Client: An arginine sits on a loop of my target, elongation factor Ts from the Patescibacteria group, at the site facing a helical minibinder.

The target sequence: MTGRVYAYVHNGGQVGAMIAVMSETDFAAKSAEFEVLCKELCLQIASMNPKNIKALLKQAYIRDPKKTIAELIQEYSARFKEKIVVRALERFAVK

The starting binder: SKAEELAKEYLEVLDLIANYVPKNLKELIALHNKLKRLARRIEKEKKIATPEEKRSFKVYLNALYTHIPFDGMDIKIQKKLLAQ

This is the structural model for those sequences.
Amino acid sequence: MTGRVYAYVHNGGQVGAMIAVMSETDFAAKSAEFEVLCKELCLQIASMNPKNIKALLKQAYIRDPKKTIAELIQEYSARFKEKIVVRALERFAVK
Amino acid sequence: SKAEELAKEYLEVLDLIANYVPKNLKELIALHNKLKRLARRIEKEKKIATPEEKRSFKVYLNALYTHIPFDGMDIKIQKKLLAQ
């Protein structure tokens, strides 16, 4: 598998997140749609402070709380017709 | 409805959090005040909301509280964040 890294820092510099998201092809990983998913996942991590990847996947999506993050990823996976997996996440906050 | 109104405003604020870069301290303070006012309005409406609406409002509030500096927060909100 391949993938990309994406990072987001809150306006004001107090909270940020970084994620590594895996795909089957570089075509998917380099697409604008995949970048949108990565940005949304970073925003979710910064906002909701999941303890780990398992916790992230179970969280209600901050834009549409009727949907879990696992379901959001599955929607993108269906769109790309590729398996998409979160490999790693980190969150930083200055408190 | 009021709940639909608040959901729509919340999504606009999320876009600001994600994309807007304040140019100076005055604009940053204005953004934080916008977050605080929205959070207060959601807290008020949550008291009379349906169970489904309350679940969504809880997520909205948690997201908003993360992006509000402690020094500008209501003491009730600060206690909730510290308990997490």

Consultant: That is target R63, beside I62 and P65. The binder meets the site mainly through its first and third helices. Every structure and outcome here is computed, and none has experimental confirmation.

Client: All my swaps are in the binder. In the first helix, L16 hydrogen-bonds through its backbone to target N11. Does L16→N make binding less effective?

Consultant: No, more effective in the prediction, so this candidate becomes the running best. N16 has no steady contact, leaving the gain unexplained by its own interactions.

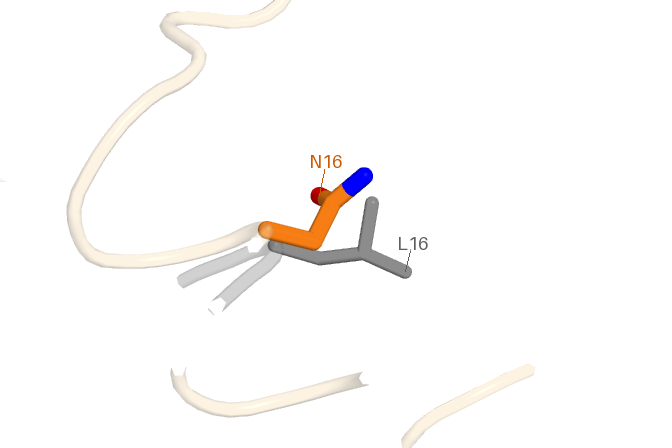
L16→N, with no target residue near enough to draw; close-ups show old side chains gray, new ones orange and target residues blue. These views use one predicted model apiece and draw its polar contacts as dashes; the description keeps to bonds found in a majority of the models.

Client: T66, in the third helix, rests on target S47 and hydrogen-bonds to its backbone, while its own backbone bonds to target K95. Is T66→F harmful or helpful?

Consultant: Very harmful to predicted binding. The ring lies against target S47 and R91 and the K95 bond survives, but the S47 bond disappears. A small hydroxyl-bearing side chain probably suits this spot better.

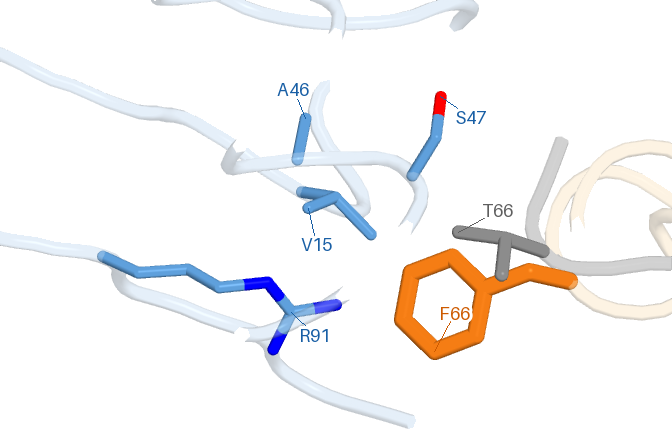
T66→F beside target V15, A46, S47 and R91.

Client: D15, in the first helix, forms a salt bridge with target R63. Any benefit from D15→N?

Consultant: None. It's a major predicted liability, and no reliable pose emerges. Asparagine keeps the size but drops the charge, which suggests the charge pairing matters.

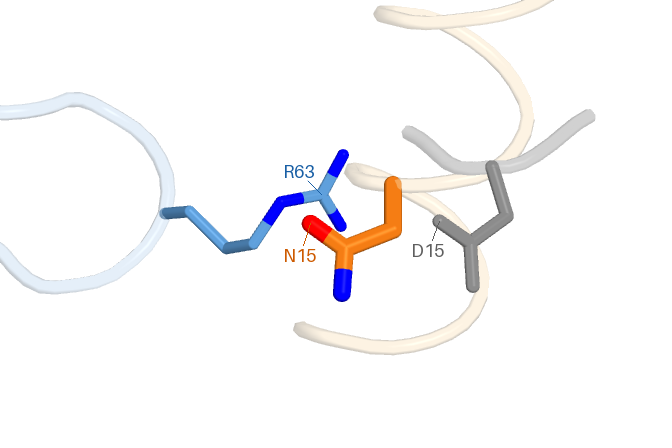
D15→N laid onto the earlier pose, with target R63.

Client: Along that helix, Y10 lies against target I62 and bonds to its backbone, and L11 leans on target R63. Does Y10→W/L11→Y bind more strongly or more weakly?

Consultant: Much more weakly, as modelled. The replacements keep those contacts, and binder L14 even reaches target L43, so the contacts don't explain it. The extra bulk may fit poorly.

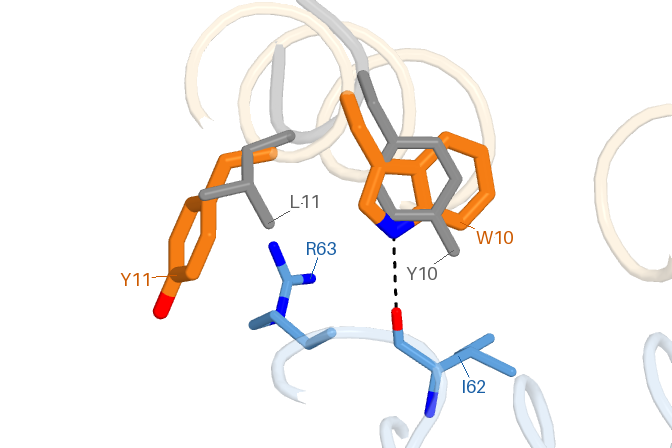
Y10→W/L11→Y with target I62 and R63.

Client: L31, in the second helix, grazes target N11, and S56, in the third, sits against target P65. Does L31→F/S56→T make the binder less effective?

Consultant: Yes, predicted binding falls. F31 still only grazes N11, while T56 eases away from P65. Threonine's extra methyl may hinder a close fit, though either swap could be responsible.

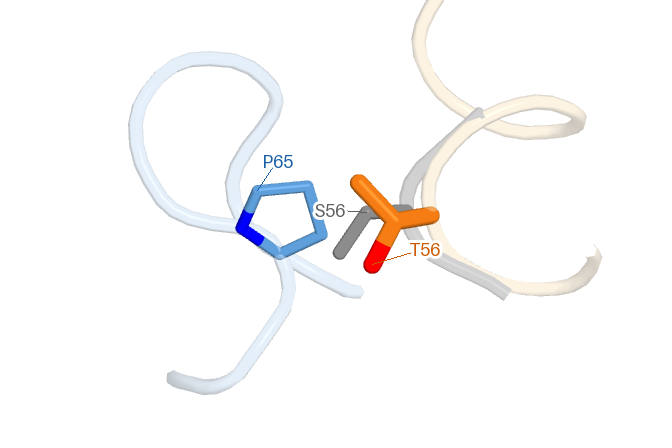
S56→T beside target P65.

Client: Y10 holds target I62, and H67, in the third helix, hydrogen-bonds to target H10 and S47, also pressing against H10. Does Y10→S/H67→L hurt or help?

Consultant: It hurts badly in the prediction, with no dependable placement. Serine lacks tyrosine's reach and leucine's side chain cannot hydrogen-bond, so both helices may lose an anchor.

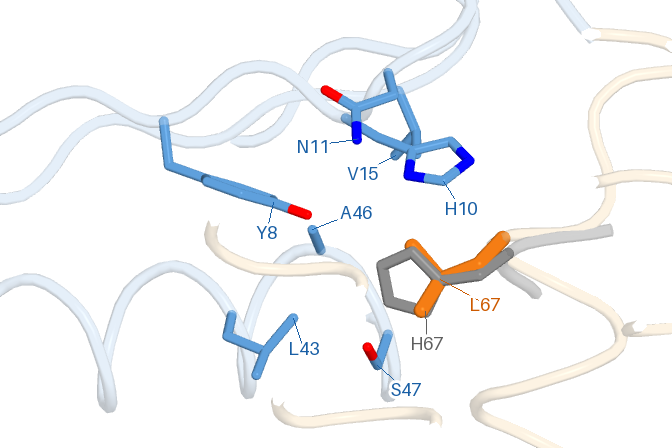
H67→L amid target residues including H10, N11 and S47.

Client: D15 pairs with target R63, and nearby N19 hydrogen-bonds to target K39. Is anything gained from D15→S/N19→G?

Consultant: No, the predicted loss is large and the pose uncertain. Removing D15's charge again is a plausible cause. Glycine also gives up the side chain and may loosen the helix end.

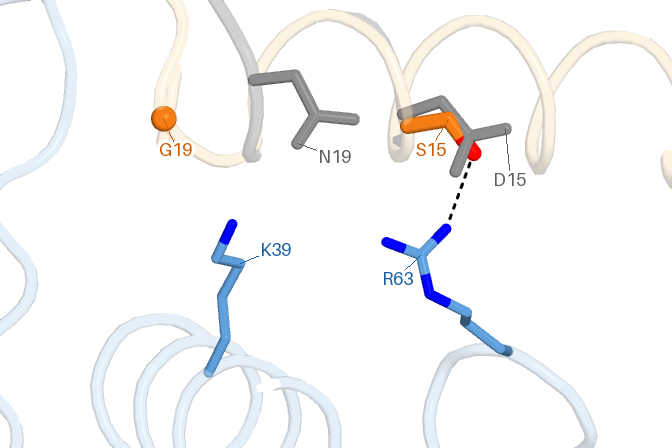
D15→S/N19→G with target K39 and R63.

Client: L14, in the first helix, nestles against target I62 and R63, while E52, in the third, brushes target K66. Stronger or weaker with L14→D/E52→D?

Consultant: Far weaker by prediction, without a credible pose. I suspect the cost of putting a charge into a greasy contact, but the shorter acid at 52 may contribute.

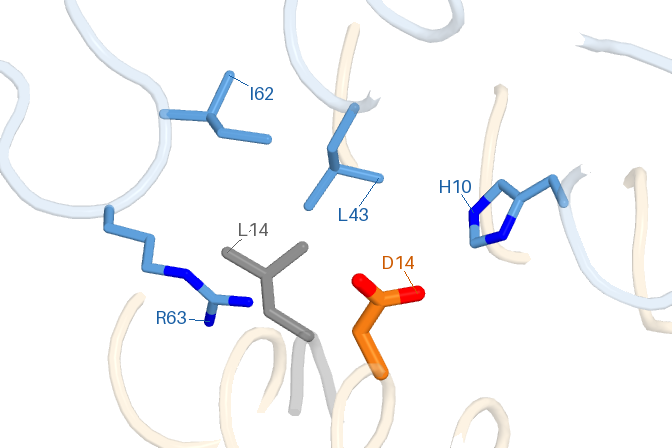
L14→D with target H10, L43, I62 and R63.

Client: L14 covers target I62 and R63, and I17's backbone bonds to target Y8. Is the binder less effective with L14→I/I17→L?

Consultant: Yes, the modelled binding is much poorer. Those contacts all persist, so they offer no explanation. These side chains differ only in branching, hinting that exact shape matters along the first helix.

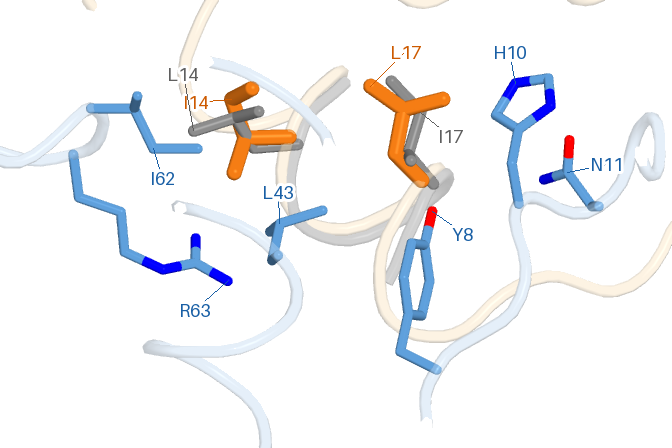
L14→I/I17→L with target residues including Y8, I62 and R63.

Client: L28, in the second helix, just reaches target N11, as E52 does target K66. Is L28→D/E52→Q harmful or helpful?

Consultant: Harmful, as computed. D28 loses its contact and Q52 stays marginal, although binder Y20 settles against N11. Aspartate could disturb the binder's own packing, or the lost attraction to K66 could matter.

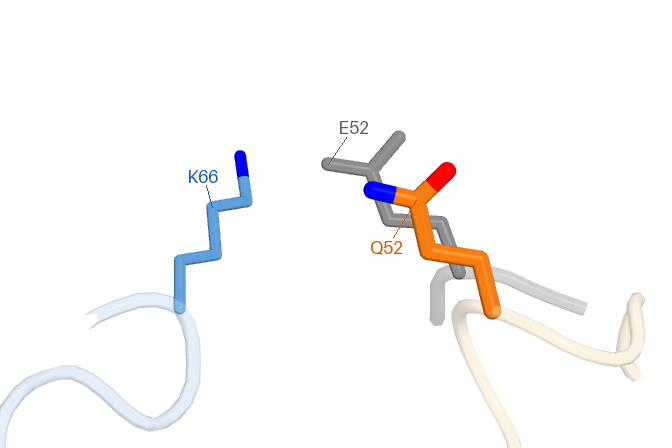
E52→Q near target K66.

Client: In the third helix, N62 lies against target M48, and D74 has no lasting contact. Any benefit from N62→K/D74→E?

Consultant: Yes, a predicted benefit, and both swaps join L16→N in the running best. K62 stays on M48, and E74 just reaches target Q14. Lysine's long hydrocarbon stem may suit methionine and glutamate adds reach, but their shares can't be separated.

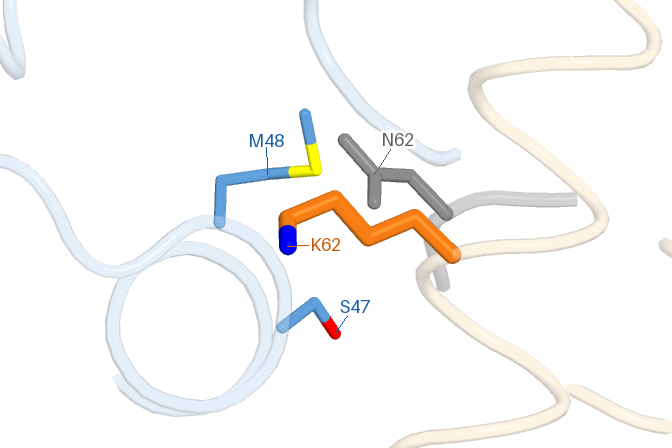
N62→K beside target S47 and M48.

Client: A18, late in the first helix, bonds through its backbone to target K39. Stronger or weaker with A18→D?

Consultant: Much weaker in the model. D18 touches target L43 and forms a salt bridge with R63, but also approaches target E40. Repulsion between the acids may outweigh the new pairing.

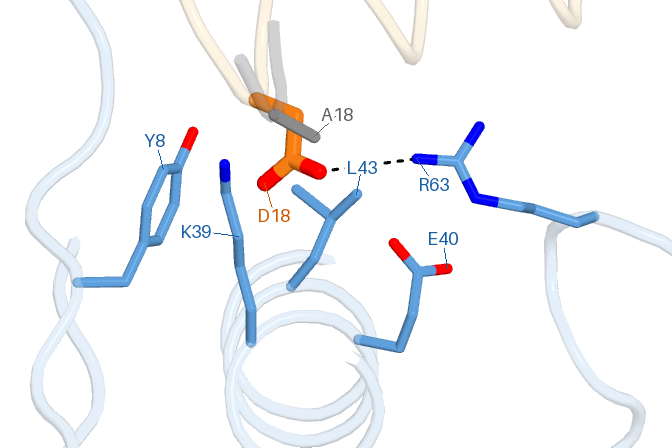
A18→D with target K39, E40, L43 and R63.

Client: Take the same alanine, with its backbone bond to target K39. Does A18→Q leave the binder less effective?

Consultant: Yes, far less in the prediction, which finds no trustworthy pose. Glutamine is neutral, so repulsion can't be the whole story here. A larger side chain may be hard to accommodate in this design.

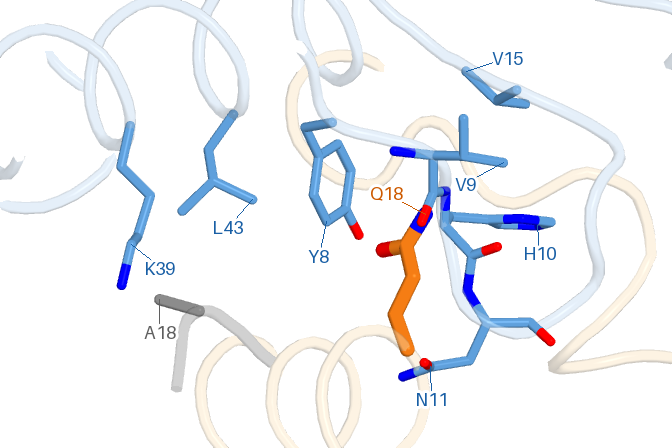
A18→Q laid onto the earlier pose, near target residues including Y8, K39 and L43.

Client: V21, in the loop after the first helix, skims target N11, and F70, in the third helix, currently has no steady partner. Does V21→E/F70→Y harm or help?

Consultant: It harms predicted binding severely and leaves the pose unresolved. Both swaps make nonpolar side chains more polar, perhaps disturbing local packing, but the faint original contacts explain little.

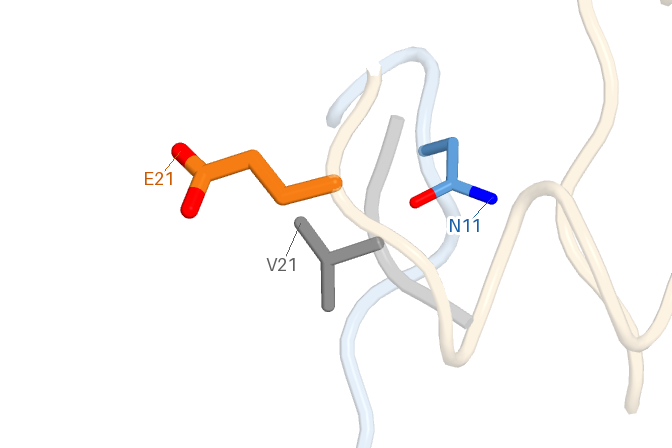
V21→E laid onto the earlier pose, beside target N11.

Client: Y20, in that loop, and L31 each lightly touch target N11. Any benefit from Y20→F/L31→W?

Consultant: No predicted benefit, no harm, so the running best stands. F20 remains peripheral and W31 loses touch. Binder I17 gains backbone bonds to target Y8 and H10, and L14 meets target L43, while H67 leaves Y8. These shifts may roughly cancel.

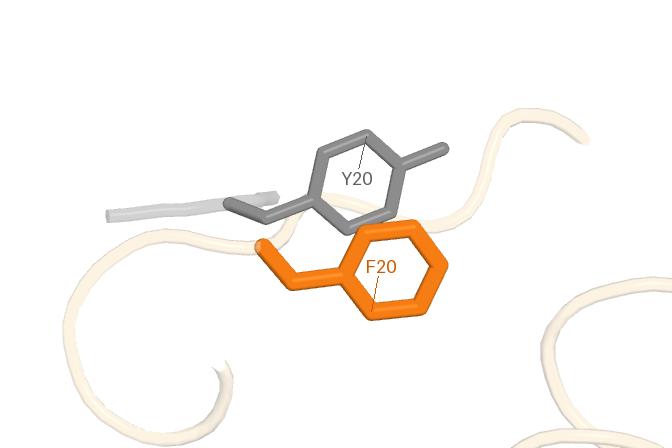
Y20→F with the old binder laid onto the new pose and no target residue near enough to draw.

Client: L14 rests on target I62 and R63, and P69, in the third helix, grazes target Q14. Stronger or weaker with L14→A/P69→N?

Consultant: Weaker, by prediction. A14 hardly reaches R63, N69 has no steady partner, and binder Y10 stops packing against I62. Gains elsewhere, including binder F70 on target Q14, don't compensate. Alanine probably leaves leucine's space underfilled, though the swaps aren't separated.

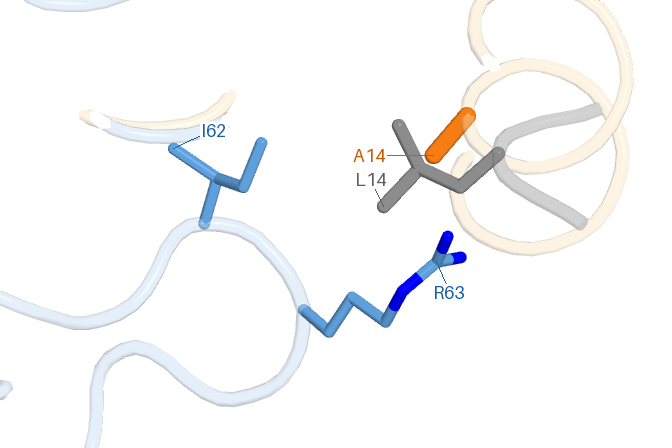
L14→A with target I62 and R63.

Client: A18 has its backbone bond to target K39, and P69 its light touch on target Q14. Does A18→Q/P69→K make the binder less effective?

Consultant: No, far more effective as predicted, and this candidate becomes the running best. Q18 lies against target K39 and L43 and hydrogen-bonds to E40 and R63, as a neutral amide can with both acid and base. Binder I17 gains backbone bonds to target Y8 and H10, while K69 only brushes target K95.

Since A18→Q alone fares so badly, it evidently depends on P69→K. Replacing proline might let the third helix settle so that glutamine fits, but that is an inference, and P69→K has no candidate of its own.

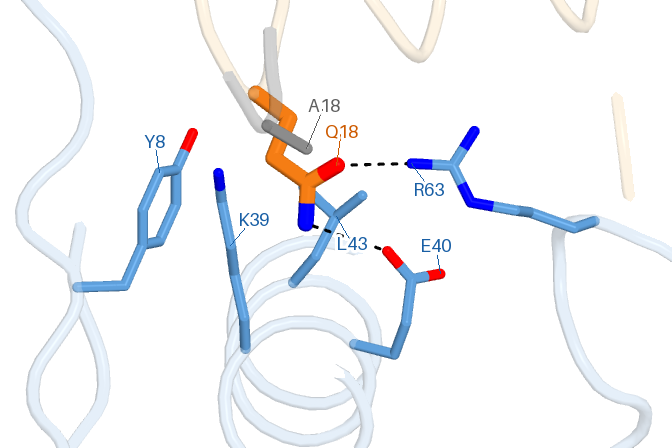
A18→Q with target K39, E40, L43 and R63.

Client: K62 lies against target M48. Is K62→R harmful or helpful?

Consultant: Neither; it's roughly neutral in the prediction, so lysine stays. R62 keeps the packing and adds a hydrogen bond to M48's backbone. Either long stem seems adequate, and the extra bond may merely replace one to water.

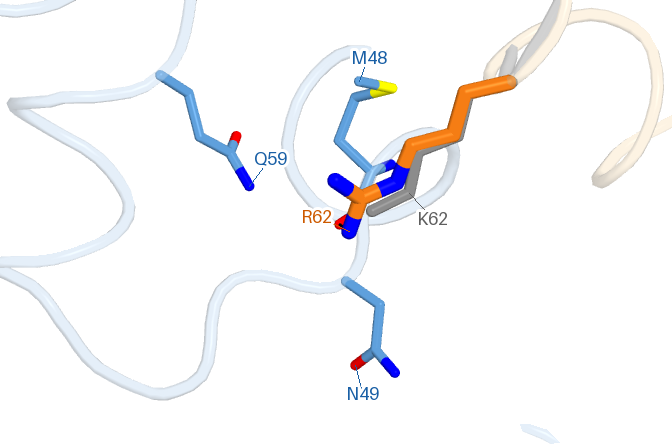
K62→R with target M48, N49 and Q59.

Client: Which design comes out best overall?

Consultant: The one carrying L16→N/A18→Q/N62→K/P69→K/D74→E. Its predicted binding is far better than the starting binder's, and its modelled interface is confident.

Its sequence: SKAEELAKEYLEVLDNIQNYVPKNLKELIALHNKLKRLARRIEKEKKIATPEEKRSFKVYLKALYTHIKFDGMEIKIQKKLLAQ

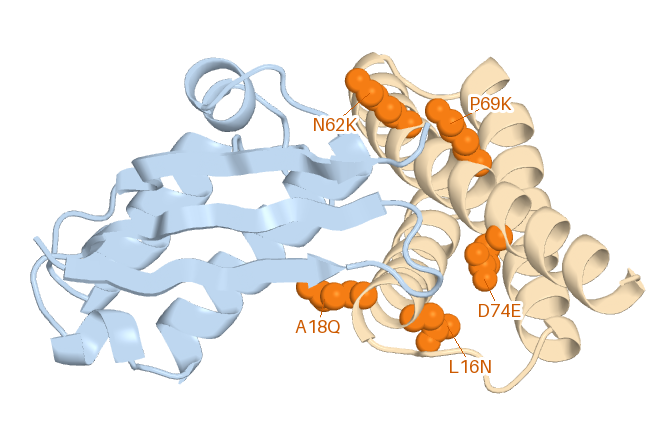
The final complex, with the target pale blue, the binder pale orange and side chains that differ from the start as orange spheres.

Client: So what does this target want from a binder?

Consultant: The predictions favor a close fit around target I62 and R63: an acid at binder position 15, leucine at 14, and Y10 and L11 alongside. They favor glutamine at 18, spanning target E40 and R63, but only in company with lysine at 69. Binder I17's backbone engages target Y8 and H10, and N19 bonds to target K39.

On the third helix, they favor threonine at 66 for target S47, with histidine retained at 67 for target S47 and H10. Lysine or arginine at 62 suits target M48. Binder S56, V59 and Y60 cover target P65, while F70 and E74 meet target Q14. Several of these preferences rest only on paired swaps or modelled contacts.

The predictions argue against neutralizing binder D15, placing aspartate at 18 near target E40, or putting a large ring at 66. Candidates that shrink, charge or rebranch binder L14, or enlarge Y10 and L11 together, also fare worse, even when their contacts look intact.